Engineer: A tryptophan sits in a loop beside the strands that form this site, on a VOC family protein from Chitinophaga. The binder is a 64-residue minibinder.

Target sequence: MTTVNKPAGSNTVSPYFIVNDGEKFLGFLKDVLGATENGVYRSDDGQIIHAQLRMGDDGGIMFGVAKPEWPAETGSVFVYVGDTDGIYKKALAQGSESRQAPEDKDYGRAAGFRDPFGNTWWITQV

Starting binder: QLKKLTYTMKEIFDIGVENYGTPEAIEEFLDEQLFRISGYMGPSYVEMKESLTKKLEEYKKENQ

Folding the sequences together gives this model.
């Protein structure tokens, strides 16, 4: 088994988002996806510079806030969840657009949405 | 080292000043914290590094 040096508690691979509104994205991750804060780093006037969050037992993501010289970047992430319908409903209530309404598949109950920041979330409850 | 889950750049810098006696030791602490935060060469790391570097330079001037 191969290991790499990294800070304790960090994942070897982490999705890294760059968004236009850090406070709204932090709230979205916590309220919609059930993420928990694992570090929030702010400028002296309180604006988020960088944040790291845990998802589930073994997942994590991080994000920074866009600047003119470093614009927002969008991505797609797949997430196993405990409540596909609840998460989907919350996502739409917070301004996400549907990509796939909740639907039973052979492998679980799946849905997809594009968040207000331009990222696509594919979620599945097994 | 950092015990809380949220910090401003000033708070991180002040911890360095409180715990280390020279600009060189403070800088080493700050660089270690940036590594521990898992910042990359992306905008997060650049902004944090610039903020902390500016504070260190101001500290050096005030403590000559």
């Amino acid at each position: 088994m191969t290991t790499v040096n990294k800070p304790a508690g960090s994942n070897t691979v982490s999705p890294y988002f760059i968004v236009n509104d850090g406070e709204k994205f932090l709230g979205f991750l916590k309220d919609v996806l059930g993420a928990t804060e694992n570090g929030v780093y702010r400028s002296d006037d309180g604006q988020i510079i960088h944040a790291q969050l845990r998802m589930g037992d073994d997942g994590g993501i991080m994000f920074g806030v866009a600047k003119p010289e470093w614009p927002a970047e969008t991505g797609s992430v797949f997430v196993y969840v405990g409540d596909t319908d609840g998460i989907y409903k919350k996502a739409l209530a917070q301004g996400s657009e549907s990509r796939q309404a909740p639907e039973d598949k052979d492998y679980g109950r799946a849905a997809g949405f594009r968040d207000p920041f331009g990222n696509t979330w594919w979620i599945t409850q097994v | 080292q950092l015990k809380k889950l949220t910090y401003t750049m000033k708070e991180i810098f002040d911890i360095g000043v409180e715990n280390y006696g020279t600009p060189e030791a403070i800088e080493e602490f700050l660089d270690e914290q940036l590594f521990r935060i898992s910042g990359y060469m992306g905008p997060s790391y650049v902004e944090m590094k610039e903020s902390l570097t500016k504070k260190l330079e101001e500290y050096k001037k005030e403590n000559q």

How do they meet?

Analyst: Every structure and every change in binding here is computed, not measured. The binder's short strand pairs backbone to backbone with target Val40 and Arg42. Its second helix lies against target Pro7, Tyr41 and His50, and its third reaches target Tyr16, Ile49 and that tryptophan, Trp70.

Engineer: The first step makes two binder substitutions, Phe35Tyr and Glu47Asp. Which way does affinity move?

Analyst: Neither way; predicted affinity is about unchanged. In the second helix, Tyr35 rests on target Pro7 as Phe35 does. In the third, the shorter Asp47 still touches target Ile49 and forms the salt bridge to target Lys67. The starting binder remains the working design.

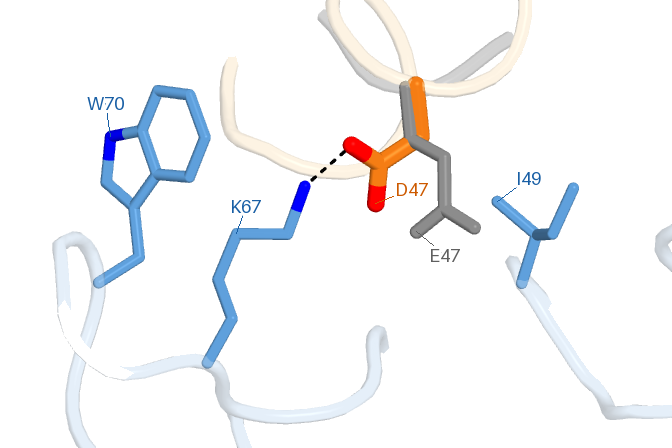
Glu47Asp near target Ile49, Lys67 and Trp70, with the old side chain gray, the new one orange and target residues blue. These views use one predicted model apiece and draw its polar contacts as dashes; some don't hold up in repeat predictions, and the text doesn't count them.

Engineer: True or false: Tyr7Phe with Ile37Leu boosts affinity.

Analyst: False; predicted affinity goes down. Phe7 keeps the strand pairing but leaves target Tyr41, and Leu37 in the second helix loses target His50. Binder Ile12 and Met48 pick up the tyrosine, apparently without making up the loss. Either substitution could be responsible.

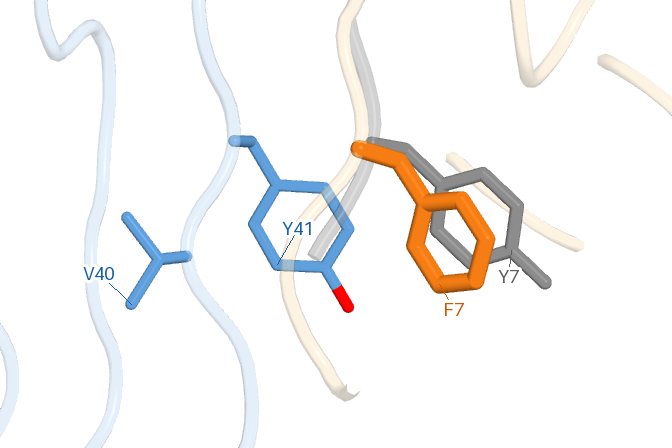
Tyr7Phe beside target Val40 and Tyr41.

Engineer: Does Tyr7Ile with Ser44Asn bind more tightly or more loosely than the working design?

Analyst: More loosely, by prediction. Ile7 preserves the tyrosine's contacts. In the third helix, Ser44 hydrogen-bonds to target Tyr16 and His50, whereas Asn44 loses the bond to the histidine and its backbone bond to the tyrosine. The larger amide may fit poorly, though it isn't tested alone.

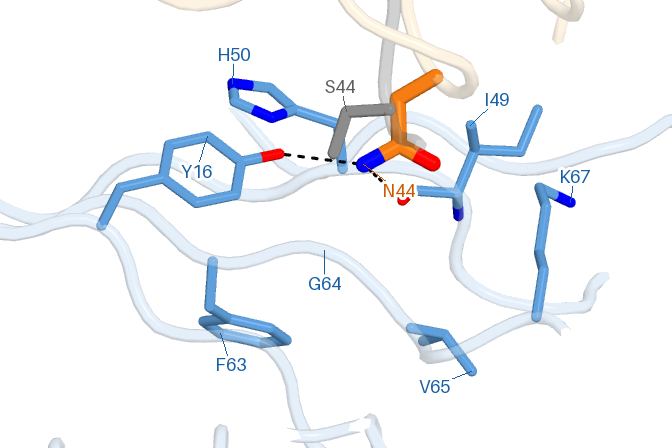
Ser44Asn among target Tyr16, Ile49 and His50.

Engineer: In which direction do Ser38Asp and Pro43Ile shift affinity?

Analyst: Downward; it likely drops. Ser38, in the second helix, only grazes target Gln52, while Asp38 hydrogen-bonds to target Ser10 and touches target Met62. In the third helix, Ile43 keeps target Trp70 but loses target Ile18. Lost packing, or a charge beside a methionine, may outweigh the new bond.

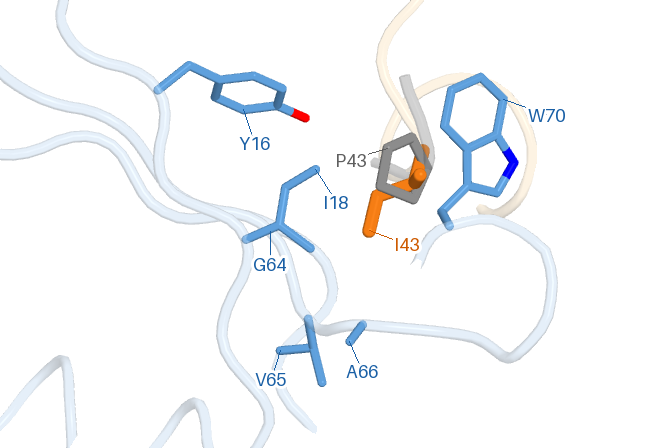
Pro43Ile near target Tyr16, Ile18 and Trp70.

Engineer: Leu5Lys with Thr6Glu raises affinity: true or false?

Analyst: True, predicted affinity goes up. Lys5, in the loop before the strand, keeps its backbone bond to target Val40 but slips off target Asn38. Glu6 trades threonine's hydrogen bond to the Val40 backbone for a salt bridge with target Arg42. That bridge plausibly drives the gain, despite the like charge of target Glu37 nearby, although Lys5 may contribute. This becomes the working design.

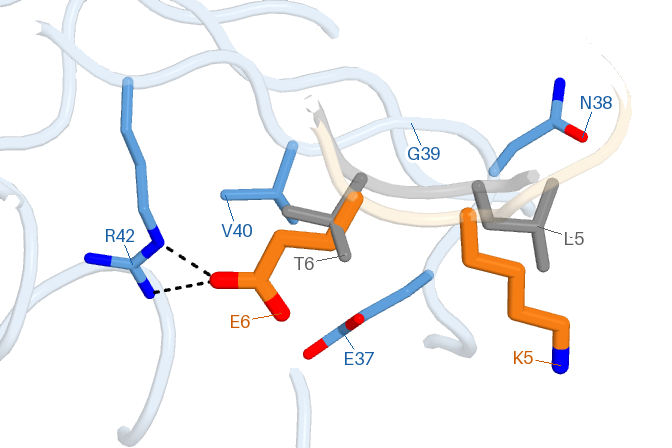
Leu5Lys and Thr6Glu along target Glu37, Asn38, Val40 and Arg42.

Engineer: Is binding tighter or looser with Ser38Met and Met41Ala?

Analyst: Tighter, in the prediction. Where serine hardly reaches the target, Met38 lies against target Tyr16, His50 and Met62. A long, flexible, nonpolar side chain seems well suited to that space between rings and another methionine. Binder Met48 also gains target Tyr41. Loop position 41 makes no lasting contact before or after, though an indirect effect is possible. Both substitutions join the working design.

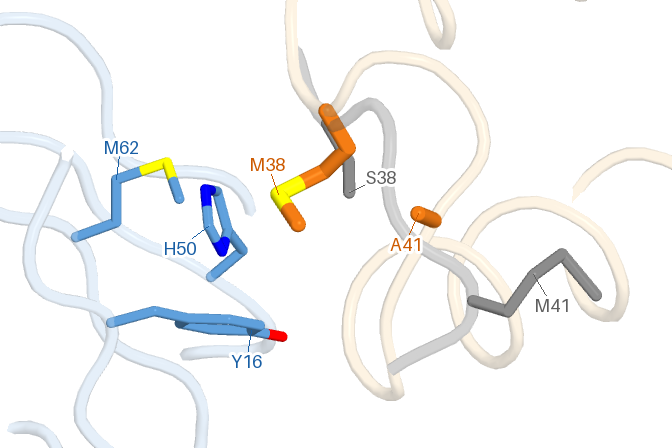
Ser38Met with target Tyr16, His50 and Met62.

Engineer: Which way does affinity go with Pro43Glu and Glu47Asp?

Analyst: Sharply downward, as modelled. Pro43 now nestles against target Tyr16, Ile18 and Trp70. Glu43 keeps the latter two and makes a backbone bond to the tyrosine, but brings negative charge close to target Glu73. Asp47 exchanges contact with target Ile49 for a salt bridge to target Lys67. Since Asp47 is tolerated in the first step, I suspect position 43.

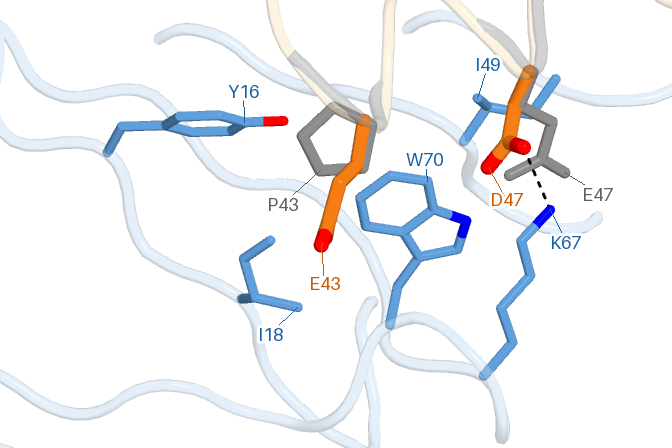
Pro43Glu and Glu47Asp near target Tyr16, Ile18, Ile49, Lys67 and Trp70.

Engineer: True or false: Pro43Leu with Glu47Phe improves binding.

Analyst: False; predicted affinity falls steeply. Leu43 retains only target Trp70, and Phe47 leaves target Ile49 to lie on target Lys67. Being nonpolar doesn't seem enough at position 43. Proline's compact ring may fit better and help start the helix, though Phe47 could share the blame.

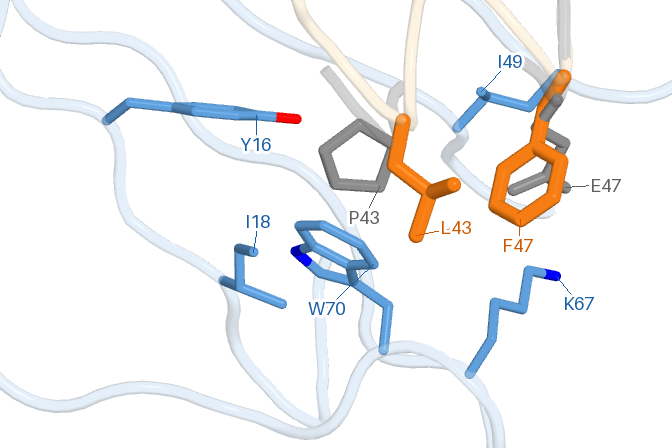
Pro43Leu and Glu47Phe near target Tyr16, Ile18, Ile49, Lys67 and Trp70.

Engineer: Do Ile37Val and Lys55Asn tighten or loosen binding?

Analyst: The prediction is much looser, with no reliable placement of the binder. In the working design, Ile37 leans on target Tyr41, and Lys55 in the third helix forms a salt bridge with target Asp44. Valine is shorter and asparagine uncharged, so both contacts may suffer, but the new ones can't be read.

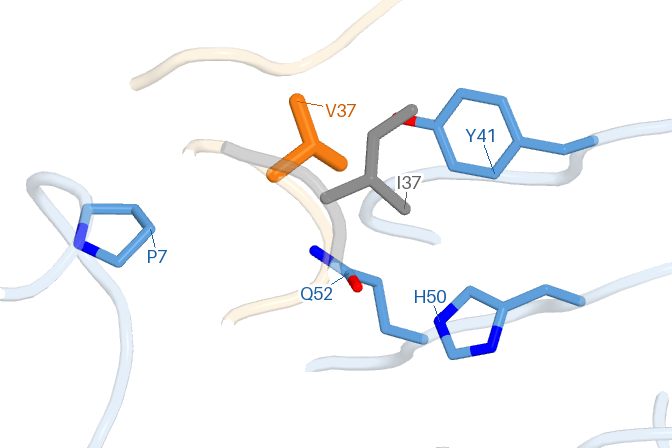
Ile37Val near target Pro7, Tyr41, His50 and Gln52.

Engineer: What direction do you expect for Glu6Thr with Met38Phe?

Analyst: Downward, by a lot. Thr6 recovers its bond to the target Val40 backbone but gives up the bridge to target Arg42. Phe38 touches target His50 while missing Tyr16 and Met62, perhaps because a rigid ring can't follow methionine's path. Binder Met48 loses the histidine too.

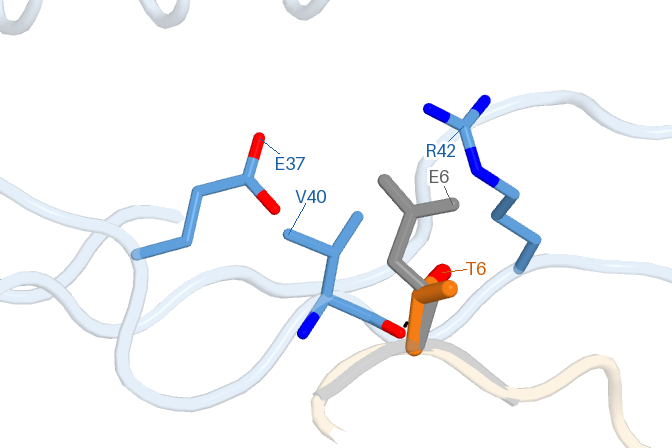
Glu6Thr beside target Glu37, Val40 and Arg42.

Engineer: Ile37Val with Lys55Glu strengthens binding: true or false?

Analyst: False; predicted affinity drops heavily, and the binder's position is again uncertain. Glu55 would put a negative charge where lysine pairs with target Asp44. Both variants carrying Val37 also remove that lysine, so the two effects can't be separated.

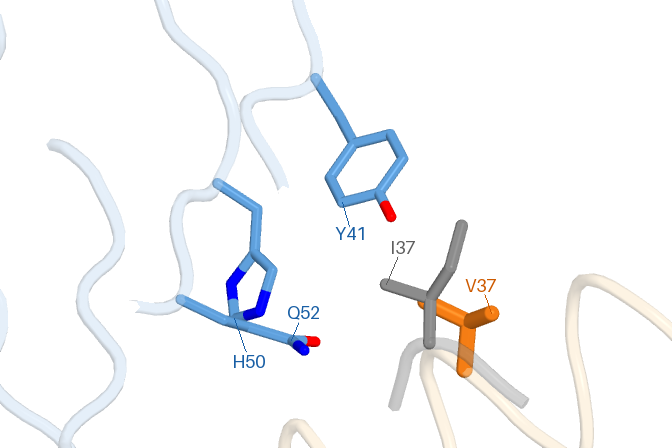
Ile37Val, laid onto the earlier design's pose, near target Tyr41, His50 and Gln52.

Engineer: Tighter or looser with Glu6Asp and Met9Leu?

Analyst: Neither; it is predicted to bind about as well. Asp6 keeps the bridge to target Arg42, suggesting that charge matters more than length. In the first helix, Leu9 matches methionine's backbone bond to that arginine and its contact with target Ile49. The working design keeps Glu6 and Met9.

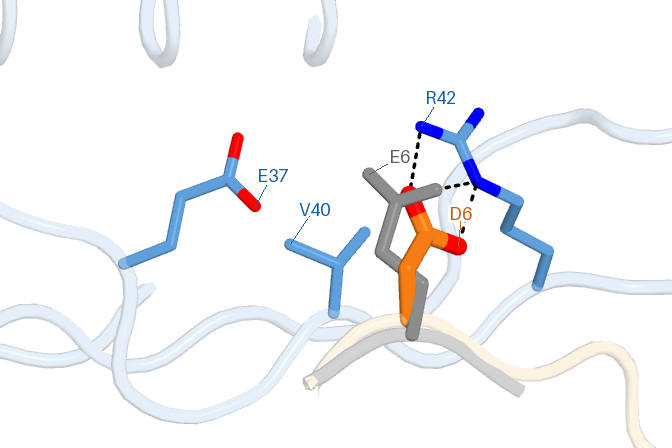
Glu6Asp beside target Glu37, Val40 and Arg42.

Engineer: Which way do Phe35Leu and Met38Leu move affinity?

Analyst: Downward; it likely falls. Leu35 only brushes target Pro7, where an aromatic ring lies snugly. Leu38 keeps target His50 but loses Tyr16 and Met62, and binder Met48 comes off the histidine. Branched leucine seems to lack the reach at both positions.

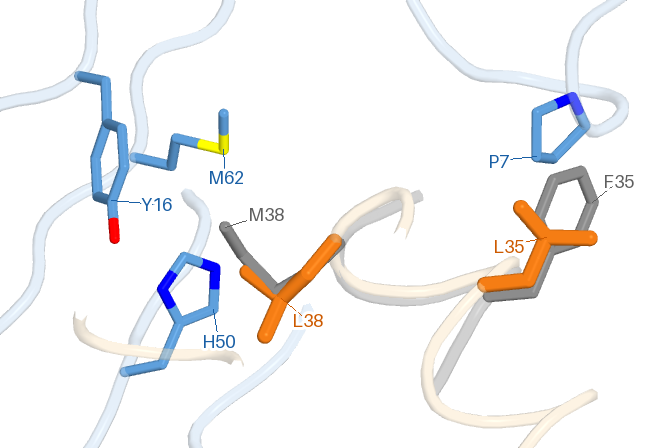
Met38Leu and Phe35Leu near target Pro7, Tyr16, His50 and Met62.

Engineer: True or false: Met38Gln with Glu47Gly increases affinity.

Analyst: False; the computed drop is large. Glutamine is nearly as long as methionine but polar, and it merely skims target His50, Met62 and their neighbors. Gly47 has no side chain to rest on target Ile49 and may loosen its helix. Binder Pro43 also moves off target Tyr16.

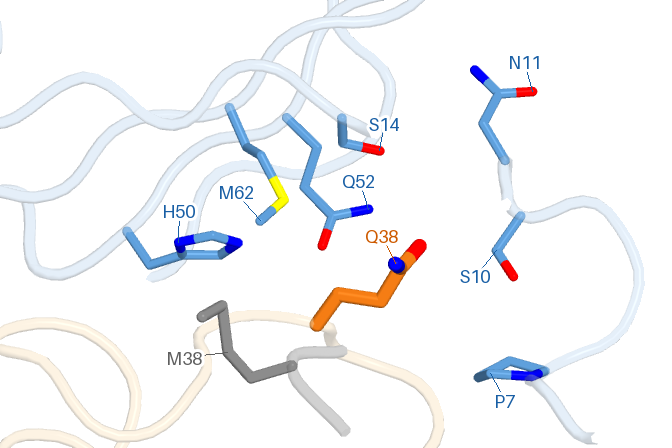
Met38Gln among target Ser10, His50, Gln52 and Met62.

Engineer: Does Met9Tyr with Ile37Phe bind more tightly or more loosely?

Analyst: Far more loosely, as predicted. Tyr9 keeps methionine's contacts and adds target Ser43, and Phe37 still touches target Tyr41. The losses lie elsewhere: binder Tyr7 leaves target Tyr41, binder Met38 leaves target Met62, and binder Pro43 leaves target Ile18. The bulky rings may wedge the surfaces apart.

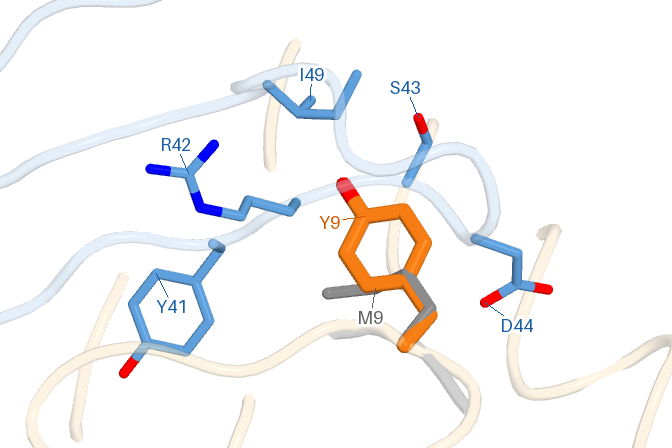
Met9Tyr near target Tyr41, Arg42, Ser43 and Ile49.

Engineer: In which direction do Met9Gln and Lys10Leu take affinity?

Analyst: Steeply downward, in the prediction. Gln9 adds hydrogen bonds at target Arg42 and Asp44, and neighboring Leu10 keeps lysine's backbone bond to that aspartate. Binder Met38 loses target Met62, and binder Met48 loses target His50. The local contacts don't explain so large a fall, though removing positive charge near an acid may contribute.

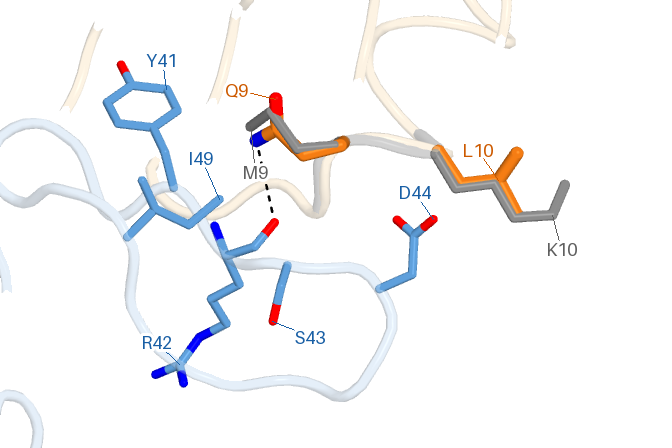
Met9Gln and Lys10Leu near target Arg42, Asp44 and Ile49.

Engineer: Glu6Tyr with Ile37Leu boosts affinity: true or false?

Analyst: False; predicted affinity goes far down. Tyr6 rests on target Val40 but can't form the salt bridge to target Arg42. Leu37 keeps target Tyr41, yet its neighbor Met38 loses target Tyr16 and Met62. The changed branching may reseat the helix, compounding the lost bridge.

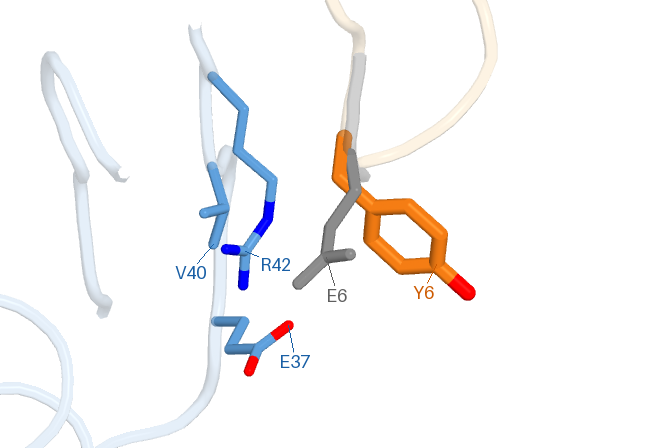
Glu6Tyr beside target Glu37, Val40 and Arg42.

Engineer: Which design comes out best overall?

Analyst: The one carrying Leu5Lys, Thr6Glu, Ser38Met and Met41Ala. It is predicted to bind far better than the starting binder, with a confidently modelled interface.

Final binder: QLKKKEYTMKEIFDIGVENYGTPEAIEEFLDEQLFRIMGYAGPSYVEMKESLTKKLEEYKKENQ

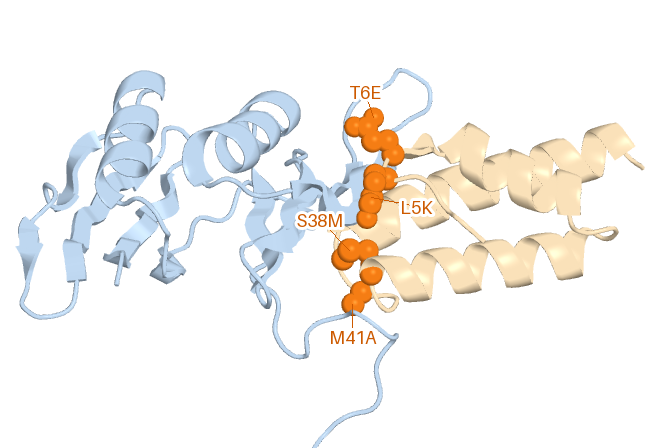
The final complex, with the target pale blue, the binder pale orange and side chains that differ from the start as orange spheres.

Engineer: What does this target want from a binder?

Analyst: Substitutions come in pairs throughout, so each position's role is an inference. The predictions favor a binder strand paired with target Val40 and Arg42, with an acid at binder position 6 for that arginine and Tyr7 against target Tyr41. Binder position 9 suits methionine or leucine against target Ile49.

In the binder's second helix, they favor an aromatic ring at 35 over target Pro7, isoleucine at 37 against target Tyr41, and methionine at 38 reaching target Tyr16, His50 and Met62. In the third, they favor Pro43 against target Tyr16, Ile18 and Trp70, a small Ser44 hydrogen-bonding to target Tyr16 and His50, an acid at 47, Met48 against target Ile49 and His50, and Lys55 opposite target Asp44.

They weigh against removing the charge at binder position 6 or 55, putting polar, branched or aromatic side chains at 38, and replacing Ile37 or Pro43, even with similar nonpolar residues. Extra hydrogen bonds don't appear to repay lost packing.